Interviewer: What is the target, and where does the binder meet it?

Designer: It is a helix-turn-helix domain-containing protein from Actinomadura. The binder, a nanobody, sits against a mostly helical surface rich in charged residues. Every structure and outcome we discuss comes from computation rather than measurement.

Interviewer: The target sequence is: MTTQLRSPHEQVAEEVRALLARRRMSGRAAARQLGWTSDYMHRRLDGRTAFDVNDVTAIARLLDVPISALFAGLDSRDDQTRKTLIPDLDKPITQR

The starting nanobody is: EVQLVESGGGLVQAGGSLRLSCVASGILPPGQTIAWYRQPPGNERDWVATIATISYHEADSVKGRFTVSRDNAKNTLYLQMNSLEPEDTATYYCWDIPMGIWGQGTLVTVSS

Backbone model:
Amino acid sequence: MTTQLRSPHEQVAEEVRALLARRRMSGRAAARQLGWTSDYMHRRLDGRTAFDVNDVTAIARLLDVPISALFAGLDSRDDQTRKTLIPDLDKPITQR
Amino acid sequence: EVQLVESGGGLVQAGGSLRLSCVASGILPPGQTIAWYRQPPGNERDWVATIATISYHEADSVKGRFTVSRDNAKNTLYLQMNSLEPEDTATYYCWDIPMGIWGQGTLVTVSS
């Protein structure tokens, strides 16, 4: 059995797709309202490219949700672990 | 040119199970960008479920009873429906999220 973890940007893309589906808004329609090309939106919805902070902020405003809603999967797992590790974030974790 | 075709609908007794298929054709992203909807008689089309890589997003009305899966090699998305109730009676559609393309729908009737 192989365990595979999604990257953070793939998890955000999954949440954006779920919210779009609940509103019956296509990626193409959302891109049009945001002033984005369809290709820009599709590459991010597929998880090939990450939504950046400006993208996430624009999407949250468009969908009338708090930005935290787009990070729901990430908020449920490792936020405290990341806060604890912030001093060593750019270095390997070392057990002493 | 995306085309979506649903199948597998039919008549089933309450408490029963049914598996719907959504076959995608044309030039489109893999099936992970497709969601299921349903339209009960006389009502609007409602979201049912969207497949995610690790998690499953579902409507409260179907909580714990439906499972979405996919076969990317066949461009097919599945909706496994268990513990069906008469309120699940509806025409079921798959929807391509990026392009906004609907399938033709497949009718599910749940008798008591």

Numbering runs sequentially along each chain, without an antibody scheme. What happens with the binder mutation Ile54Gln, in CDR2?

Designer: Ile54 only grazes the target's Gln4, Arg6 and Glu14. The mutation is predicted to be advantageous, so this mutant becomes the reference, the best design so far, on which the next is built and judged. Gln54 rests against Arg6, and an amide probably suits these polar surroundings better than a hydrocarbon.

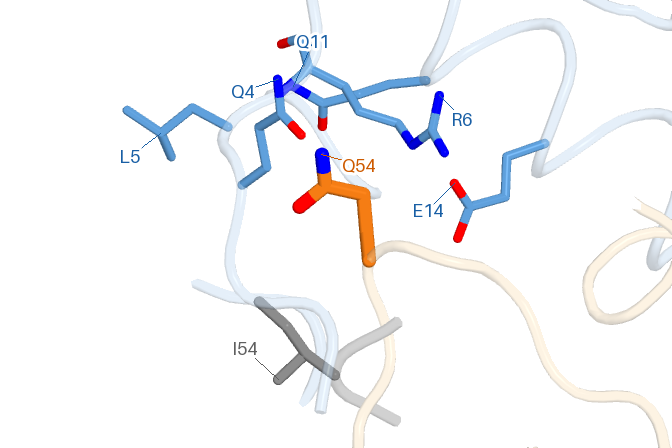
Ile54Gln near target Gln4, Arg6 and Glu14, with the old side chain gray, the new one orange and target residues blue. Here and below, any dashes link polar atoms that lie close in one sampled model; the text counts only contacts that most of the models share.

Interviewer: And Thr50Met, also in CDR2?

Designer: Thr50 touches target Ala21. Methionine is predicted to be advantageous and is carried forward. It lies against target Arg17 and Ala18, where its longer, flexible side chain may cover more nonpolar surface.

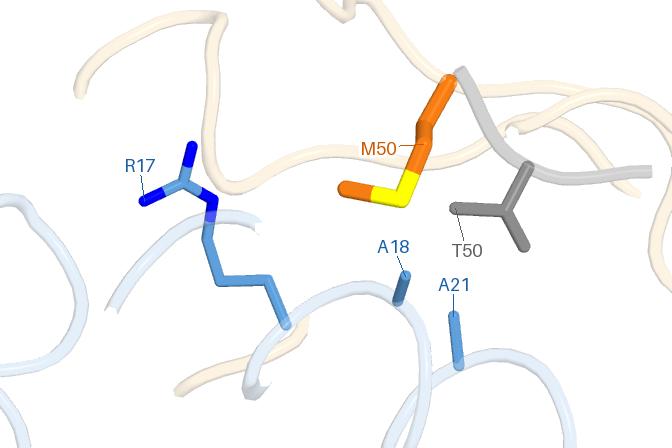
Thr50Met beside target Arg17, Ala18 and Ala21.

Interviewer: What about Ser55Arg in the same loop?

Designer: Ser55 has no consistent partner on the target. The mutation is predicted to be severely damaging, so serine stays. Arg55 forms a salt bridge with target Glu15, but the binder shifts: its Gln32 and Met50 lose their packing against target Arg17, and its Thr33 leaves target Asp46. Those losses seem to outweigh the charge pair.

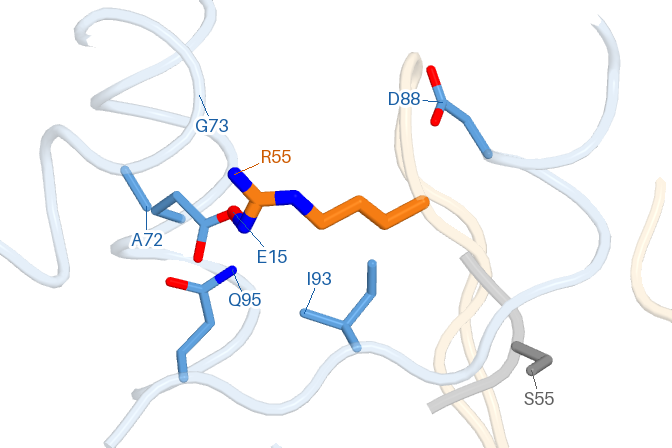
Ser55Arg with target residues including Glu15, Ala72 and Gly73.

Interviewer: Next door, what does Tyr56Thr do?

Designer: Tyr56 contacts target Glu15, Arg82 and Leu89, and its backbone hydrogen-bonds to Arg22. Threonine is predicted to be tolerated, with no real change, and the reference stands. Thr56 makes no lasting contact, suggesting that the ring adds little.

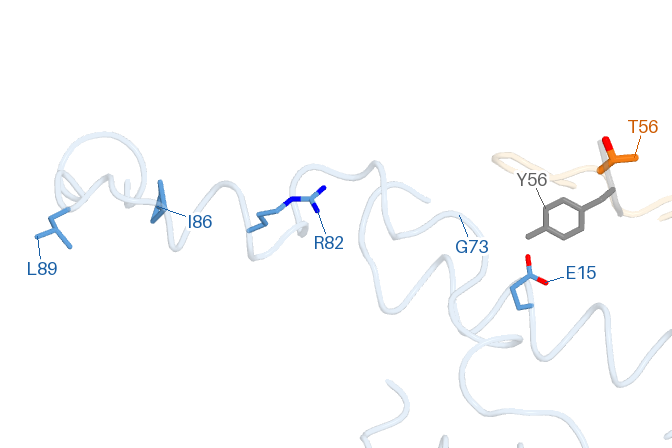
Tyr56Thr near target Glu15, Arg82 and Leu89.

Interviewer: Suppose Pro30Ser in CDR1, Thr53Ile in CDR2 and Ile97Phe in CDR3 come together.

Designer: Pro30 touches target Asp46. Thr53 meets target Arg6 and hydrogen-bonds to Glu14 through both side chain and backbone. Ile97 lies against target Arg17 and Leu20 and pairs backbones with Gly27. The combination is predicted to be highly damaging and is dropped. No reliable binding arrangement emerges, and no single mutation can be blamed.

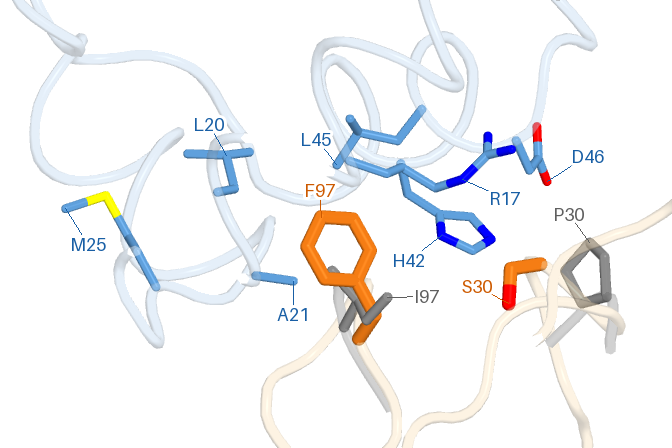
Ile97Phe and Pro30Ser with target Arg17, Leu20 and Asp46.

Interviewer: How does Gln54His fare?

Designer: In the current reference, Gln54 hydrogen-bonds to target Arg82. Histidine is predicted to be very damaging, so glutamine remains. His54 reaches target Gln4, Arg6 and Glu14, but the binder moves and CDR1 loses contacts with Arg17 and Asp46, which is the likely cost.

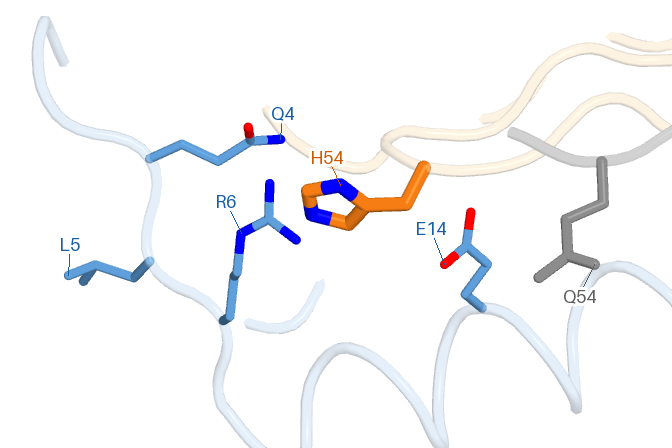
Gln54His beside target Gln4, Arg6 and Glu14.

Interviewer: What about Thr53Asn on its own?

Designer: Thr53 holds target Glu14 and touches Arg6. This swap is predicted to be strongly damaging and is discarded. Asn53 keeps the backbone hydrogen bond to Glu14 but loses the side-chain one, and the binder slides. Threonine's hydroxyl may have a placement that an amide cannot copy.

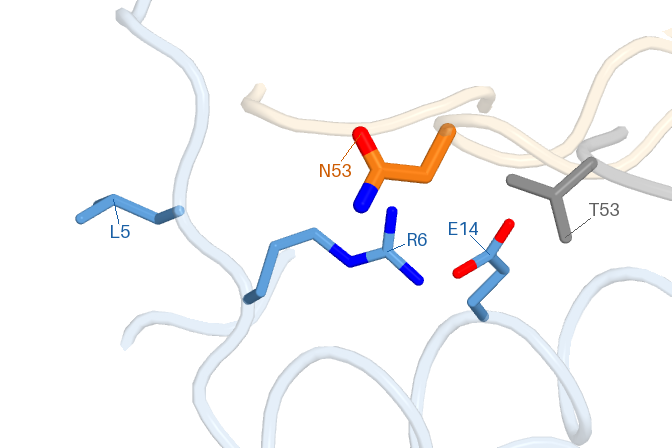
Thr53Asn with target Leu5, Arg6 and Glu14.

Interviewer: And Ala52Lys in CDR2, with Pro98Leu and Gly100Arg in CDR3?

Designer: Ala52 brushes target Glu14, and Gly100 skims target Ser26. Pro98 makes backbone hydrogen bonds to target Gly27, Arg28 and His42, and nestles against His42 and Leu45. Together the mutations are predicted to be severely damaging, and none is kept. The binder cannot be placed with confidence. Added bulk could be responsible, but no contacts are available to explain it.

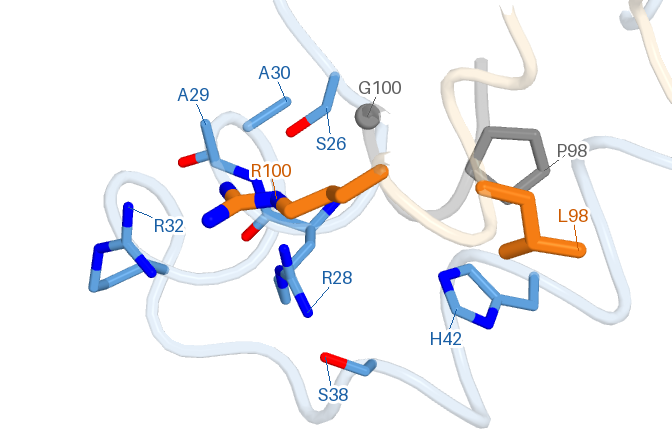
Pro98Leu and Gly100Arg, overlaid on the earlier pose, near target Ser26, Arg28 and His42.

Interviewer: In CDR1, what happens with Gln32Arg?

Designer: Gln32 lies against target Arg17, bonds to it through its own backbone, and hydrogen-bonds to the backbone of Asp46. Arginine is predicted to be highly damaging and is rejected. The pose becomes uncertain; a long, positive side chain may fit poorly beside Arg17.

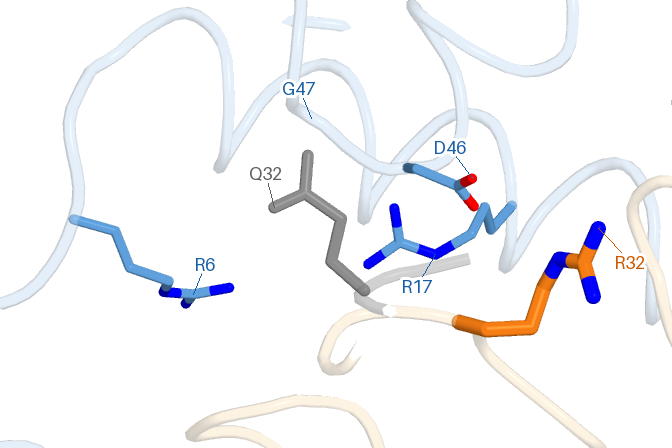
Gln32Arg near target Arg6, Arg17 and Asp46.

Interviewer: And the opposite charge, Gln32Glu?

Designer: It replaces the same link between target Arg17 and Asp46, and it too is predicted to be very damaging. Glu32 bonds to target His42 instead, while binder Pro98 loses its bond to that histidine. Glutamate cannot donate a hydrogen bond to a backbone carbonyl, which may be why the reference does better.

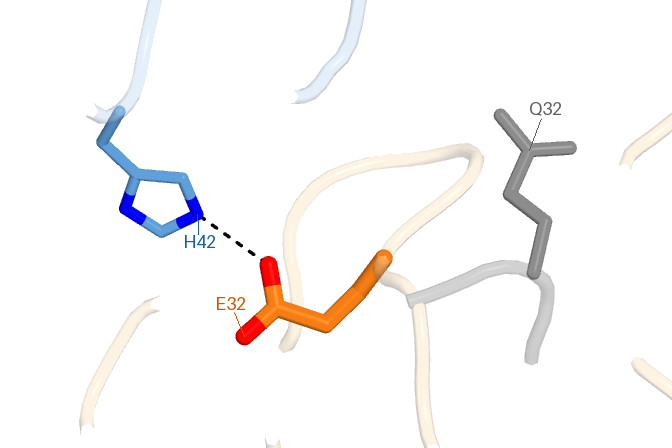
Gln32Glu with target His42.

Interviewer: What about something small and neutral, Gln32Ser?

Designer: Again glutamine's contacts with target Arg17 and Asp46 are at stake. The mutation is predicted to be strongly damaging, leaving the reference unchanged. Ser32 finds no stable partner and the binder shifts, so serine is probably too short.

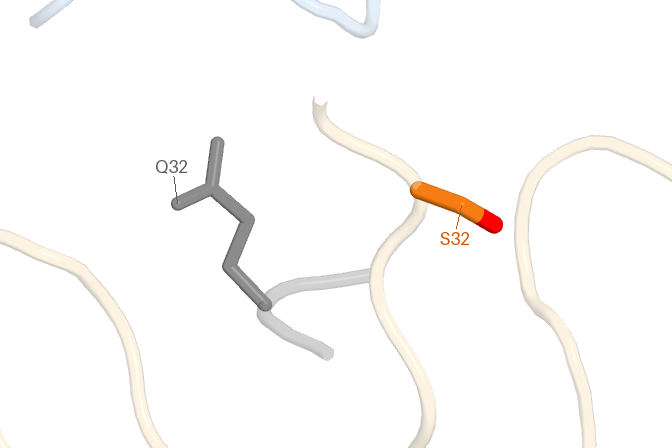
Gln32Ser, with no target residue near enough to draw.

Interviewer: How do Gln32His, Tyr56His and the CDR3 mutation Met99Glu do together?

Designer: Gln32 spans target Arg17 and Asp46, and Tyr56 meets target Glu15, Arg22, Arg82 and Leu89. Met99 touches target His42 and bonds to Arg28 through its backbone. This set is predicted to be advantageous, and all three enter the reference. His32 preserves glutamine's contacts, while His56 retains only the backbone bond to Arg22. Glu99 gains a salt bridge with Arg28 and a hydrogen bond to His42. That is a plausible source of the gain, though no mutant isolates it.

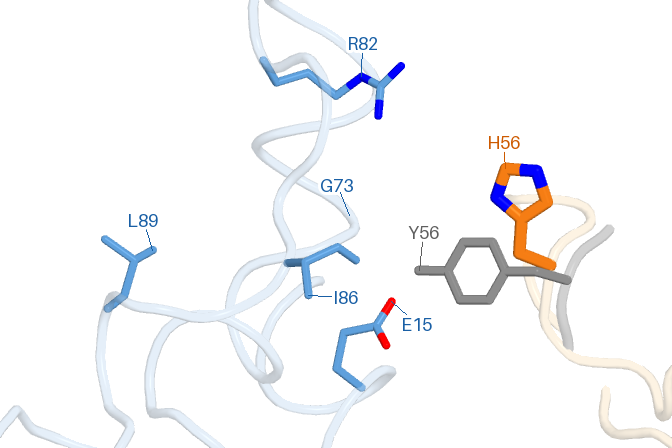
Tyr56His near target Glu15, Arg82 and Leu89.

Interviewer: What does Ser55Arg do on this reference?

Designer: Ser55 still lacks a steady partner. Here arginine is predicted to be advantageous, and it is adopted. It forms the salt bridge with target Glu15 and also lies against Ala72 and Gly73. Binder Gln54 picks up target Gln11, while His56 releases target Arg22. This time the contacts with target Arg17 and Asp46 survive, so the intervening mutations may let the binder accommodate arginine without moving.

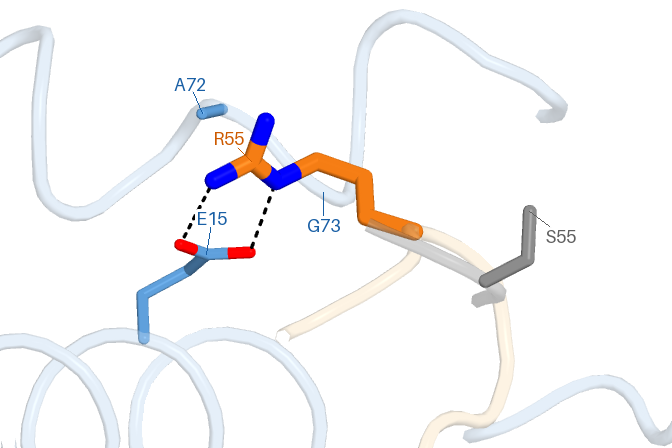
Ser55Arg beside target Glu15, Ala72 and Gly73.

Interviewer: And Thr53Ser?

Designer: Thr53 now contacts target Arg6 and hydrogen-bonds to Gln11 and Glu14. Removing its methyl group is predicted to be severely damaging, so threonine stays. Ser53 only brushes the target, and binder Arg55 ends up near the like charge of target Arg6. Threonine's branch probably helps hold the hydroxyl in position.

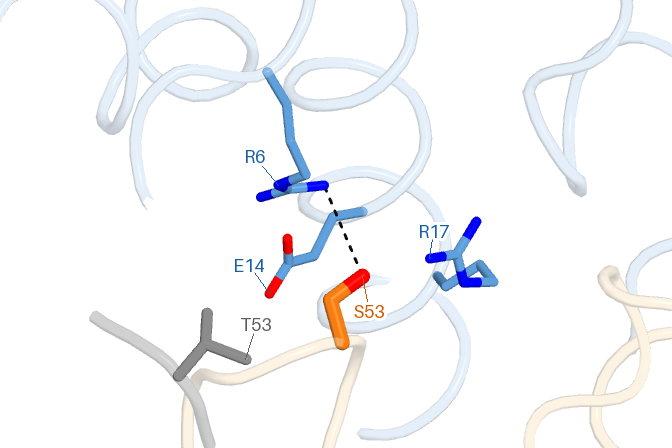
Thr53Ser with target Arg6, Glu14 and Arg17.

Interviewer: Back in CDR1, what about Pro30Leu?

Designer: Pro30 makes only glancing contact with target Asp46. Leucine is predicted to be tolerated, about level with the reference, and is not adopted. It meets Asp46 more fully, but a hydrocarbon presumably gains little beside a carboxylate.

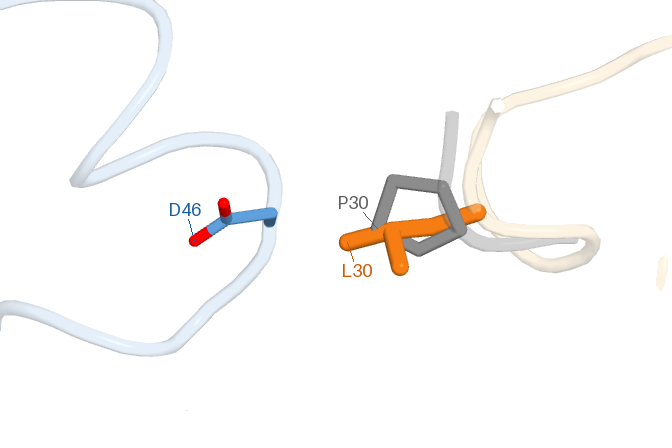
Pro30Leu next to target Asp46.

Interviewer: How does His57Asn in CDR2 compare?

Designer: His57 hydrogen-bonds to target Glu14 and touches Ala18. This mutation is also predicted to be tolerated without benefit, so histidine remains. Asn57 loses those contacts, but binder His56 engages target Glu15 and Ala18, which may compensate.

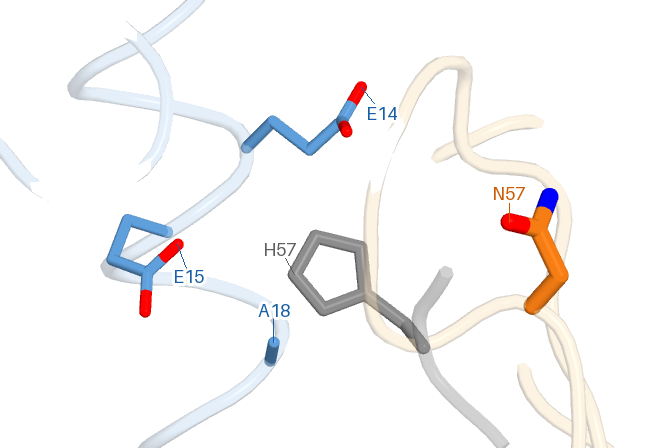
His57Asn with target Glu14, Glu15 and Ala18.

Interviewer: And Arg55Lys, His57Tyr and Gly100Asn in one mutant?

Designer: On the target, Arg55 meets Glu15, Ala72 and Gly73, His57 meets Glu14 and Ala18, and Gly100 grazes Ser26. The trio is predicted to be highly damaging and is set aside. Without a trustworthy pose, the cause stays unresolved.

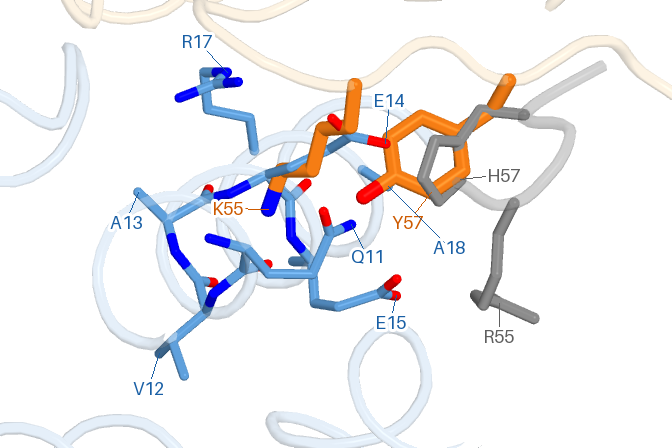
Arg55Lys and His57Tyr, overlaid on the earlier pose, near target Glu14, Glu15 and Ala18.

Interviewer: What happens with Ala52Tyr?

Designer: Ala52 hardly reaches target Glu14. Tyrosine is predicted to be very damaging, and alanine is retained. The ring contacts target Glu14, Arg17 and Ala18, but the binder shifts and its His32 loses hold of Arg17 and Asp46. There seems to be too little room for a large residue.

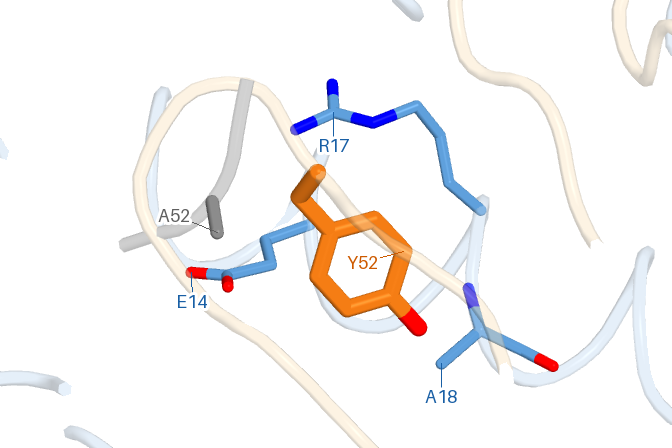
Ala52Tyr beside target Glu14, Arg17 and Ala18.

Interviewer: What about His57Phe with Ile97Leu and Pro98Asn?

Designer: His57 contacts target Glu14 and Ala18, Ile97 meets target Arg17, Leu20 and Gly27, and Pro98 bonds to target Gly27, Arg28 and His42. The combination is predicted to be damaging and is not kept. Phe57 touches Glu14 without a hydrogen bond. Leu97 and Asn98 preserve the backbone pairing and add target Ala21 and Asp46, respectively. However, binder His32 loses Arg17 and Asp46, and Arg55 approaches target Arg6. These changes may explain the decline, but the mutations cannot be judged separately.

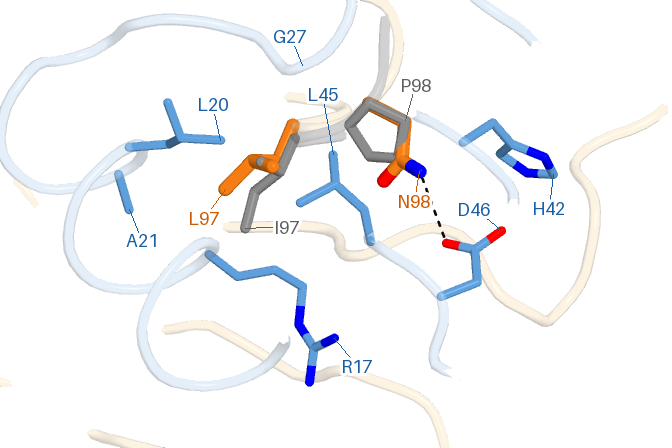
Pro98Asn and Ile97Leu with target Arg17, Leu20, Gly27, His42 and Asp46.

Interviewer: Which design is best overall?

Designer: The reference carrying Gln32His, Thr50Met, Ile54Gln, Ser55Arg, Tyr56His and Met99Glu. It is predicted to be far better than the start, with a confidently modelled interface.

Its sequence is: EVQLVESGGGLVQAGGSLRLSCVASGILPPGHTIAWYRQPPGNERDWVAMIATQRHHEADSVKGRFTVSRDNAKNTLYLQMNSLEPEDTATYYCWDIPEGIWGQGTLVTVSS

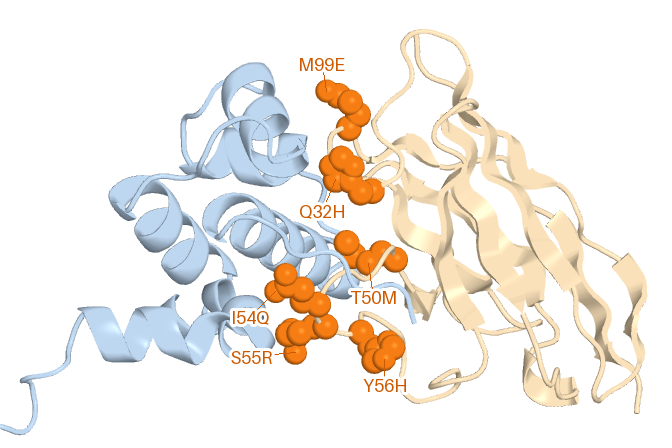
The final complex, with the target pale blue, the binder pale orange and side chains that differ from the start as orange spheres.

Interviewer: So what does this target want from a binder?

Designer: The predictions favor a neutral hydrogen-bond donor with enough reach at binder position 32, glutamine or histidine, linking target Arg17 and Asp46. In CDR2 they favor methionine at 50 against target Arg17 and Ala18, a small residue at 52, threonine at 53 for target Glu14, and glutamine at 54.

Complementary charges appear useful: binder Arg55 facing target Glu15, provided the pose holds, and possibly Glu99 facing target Arg28. The best design also retains the backbone pairing of Ile97 and Pro98 with target Gly27 and Arg28, and the aromatic residues Tyr37, Trp47, Trp95 and Trp102 along target Ala21 to Ser26, although no mutant tests those rings. Binder positions 30, 56 and 57 allow some variation.

The predictions disfavor a charged or short residue at 32, bulk at 52, and even close substitutes for Thr53. Above all, they argue against gaining a local contact at the cost of the binder's hold on target Arg17 and Asp46.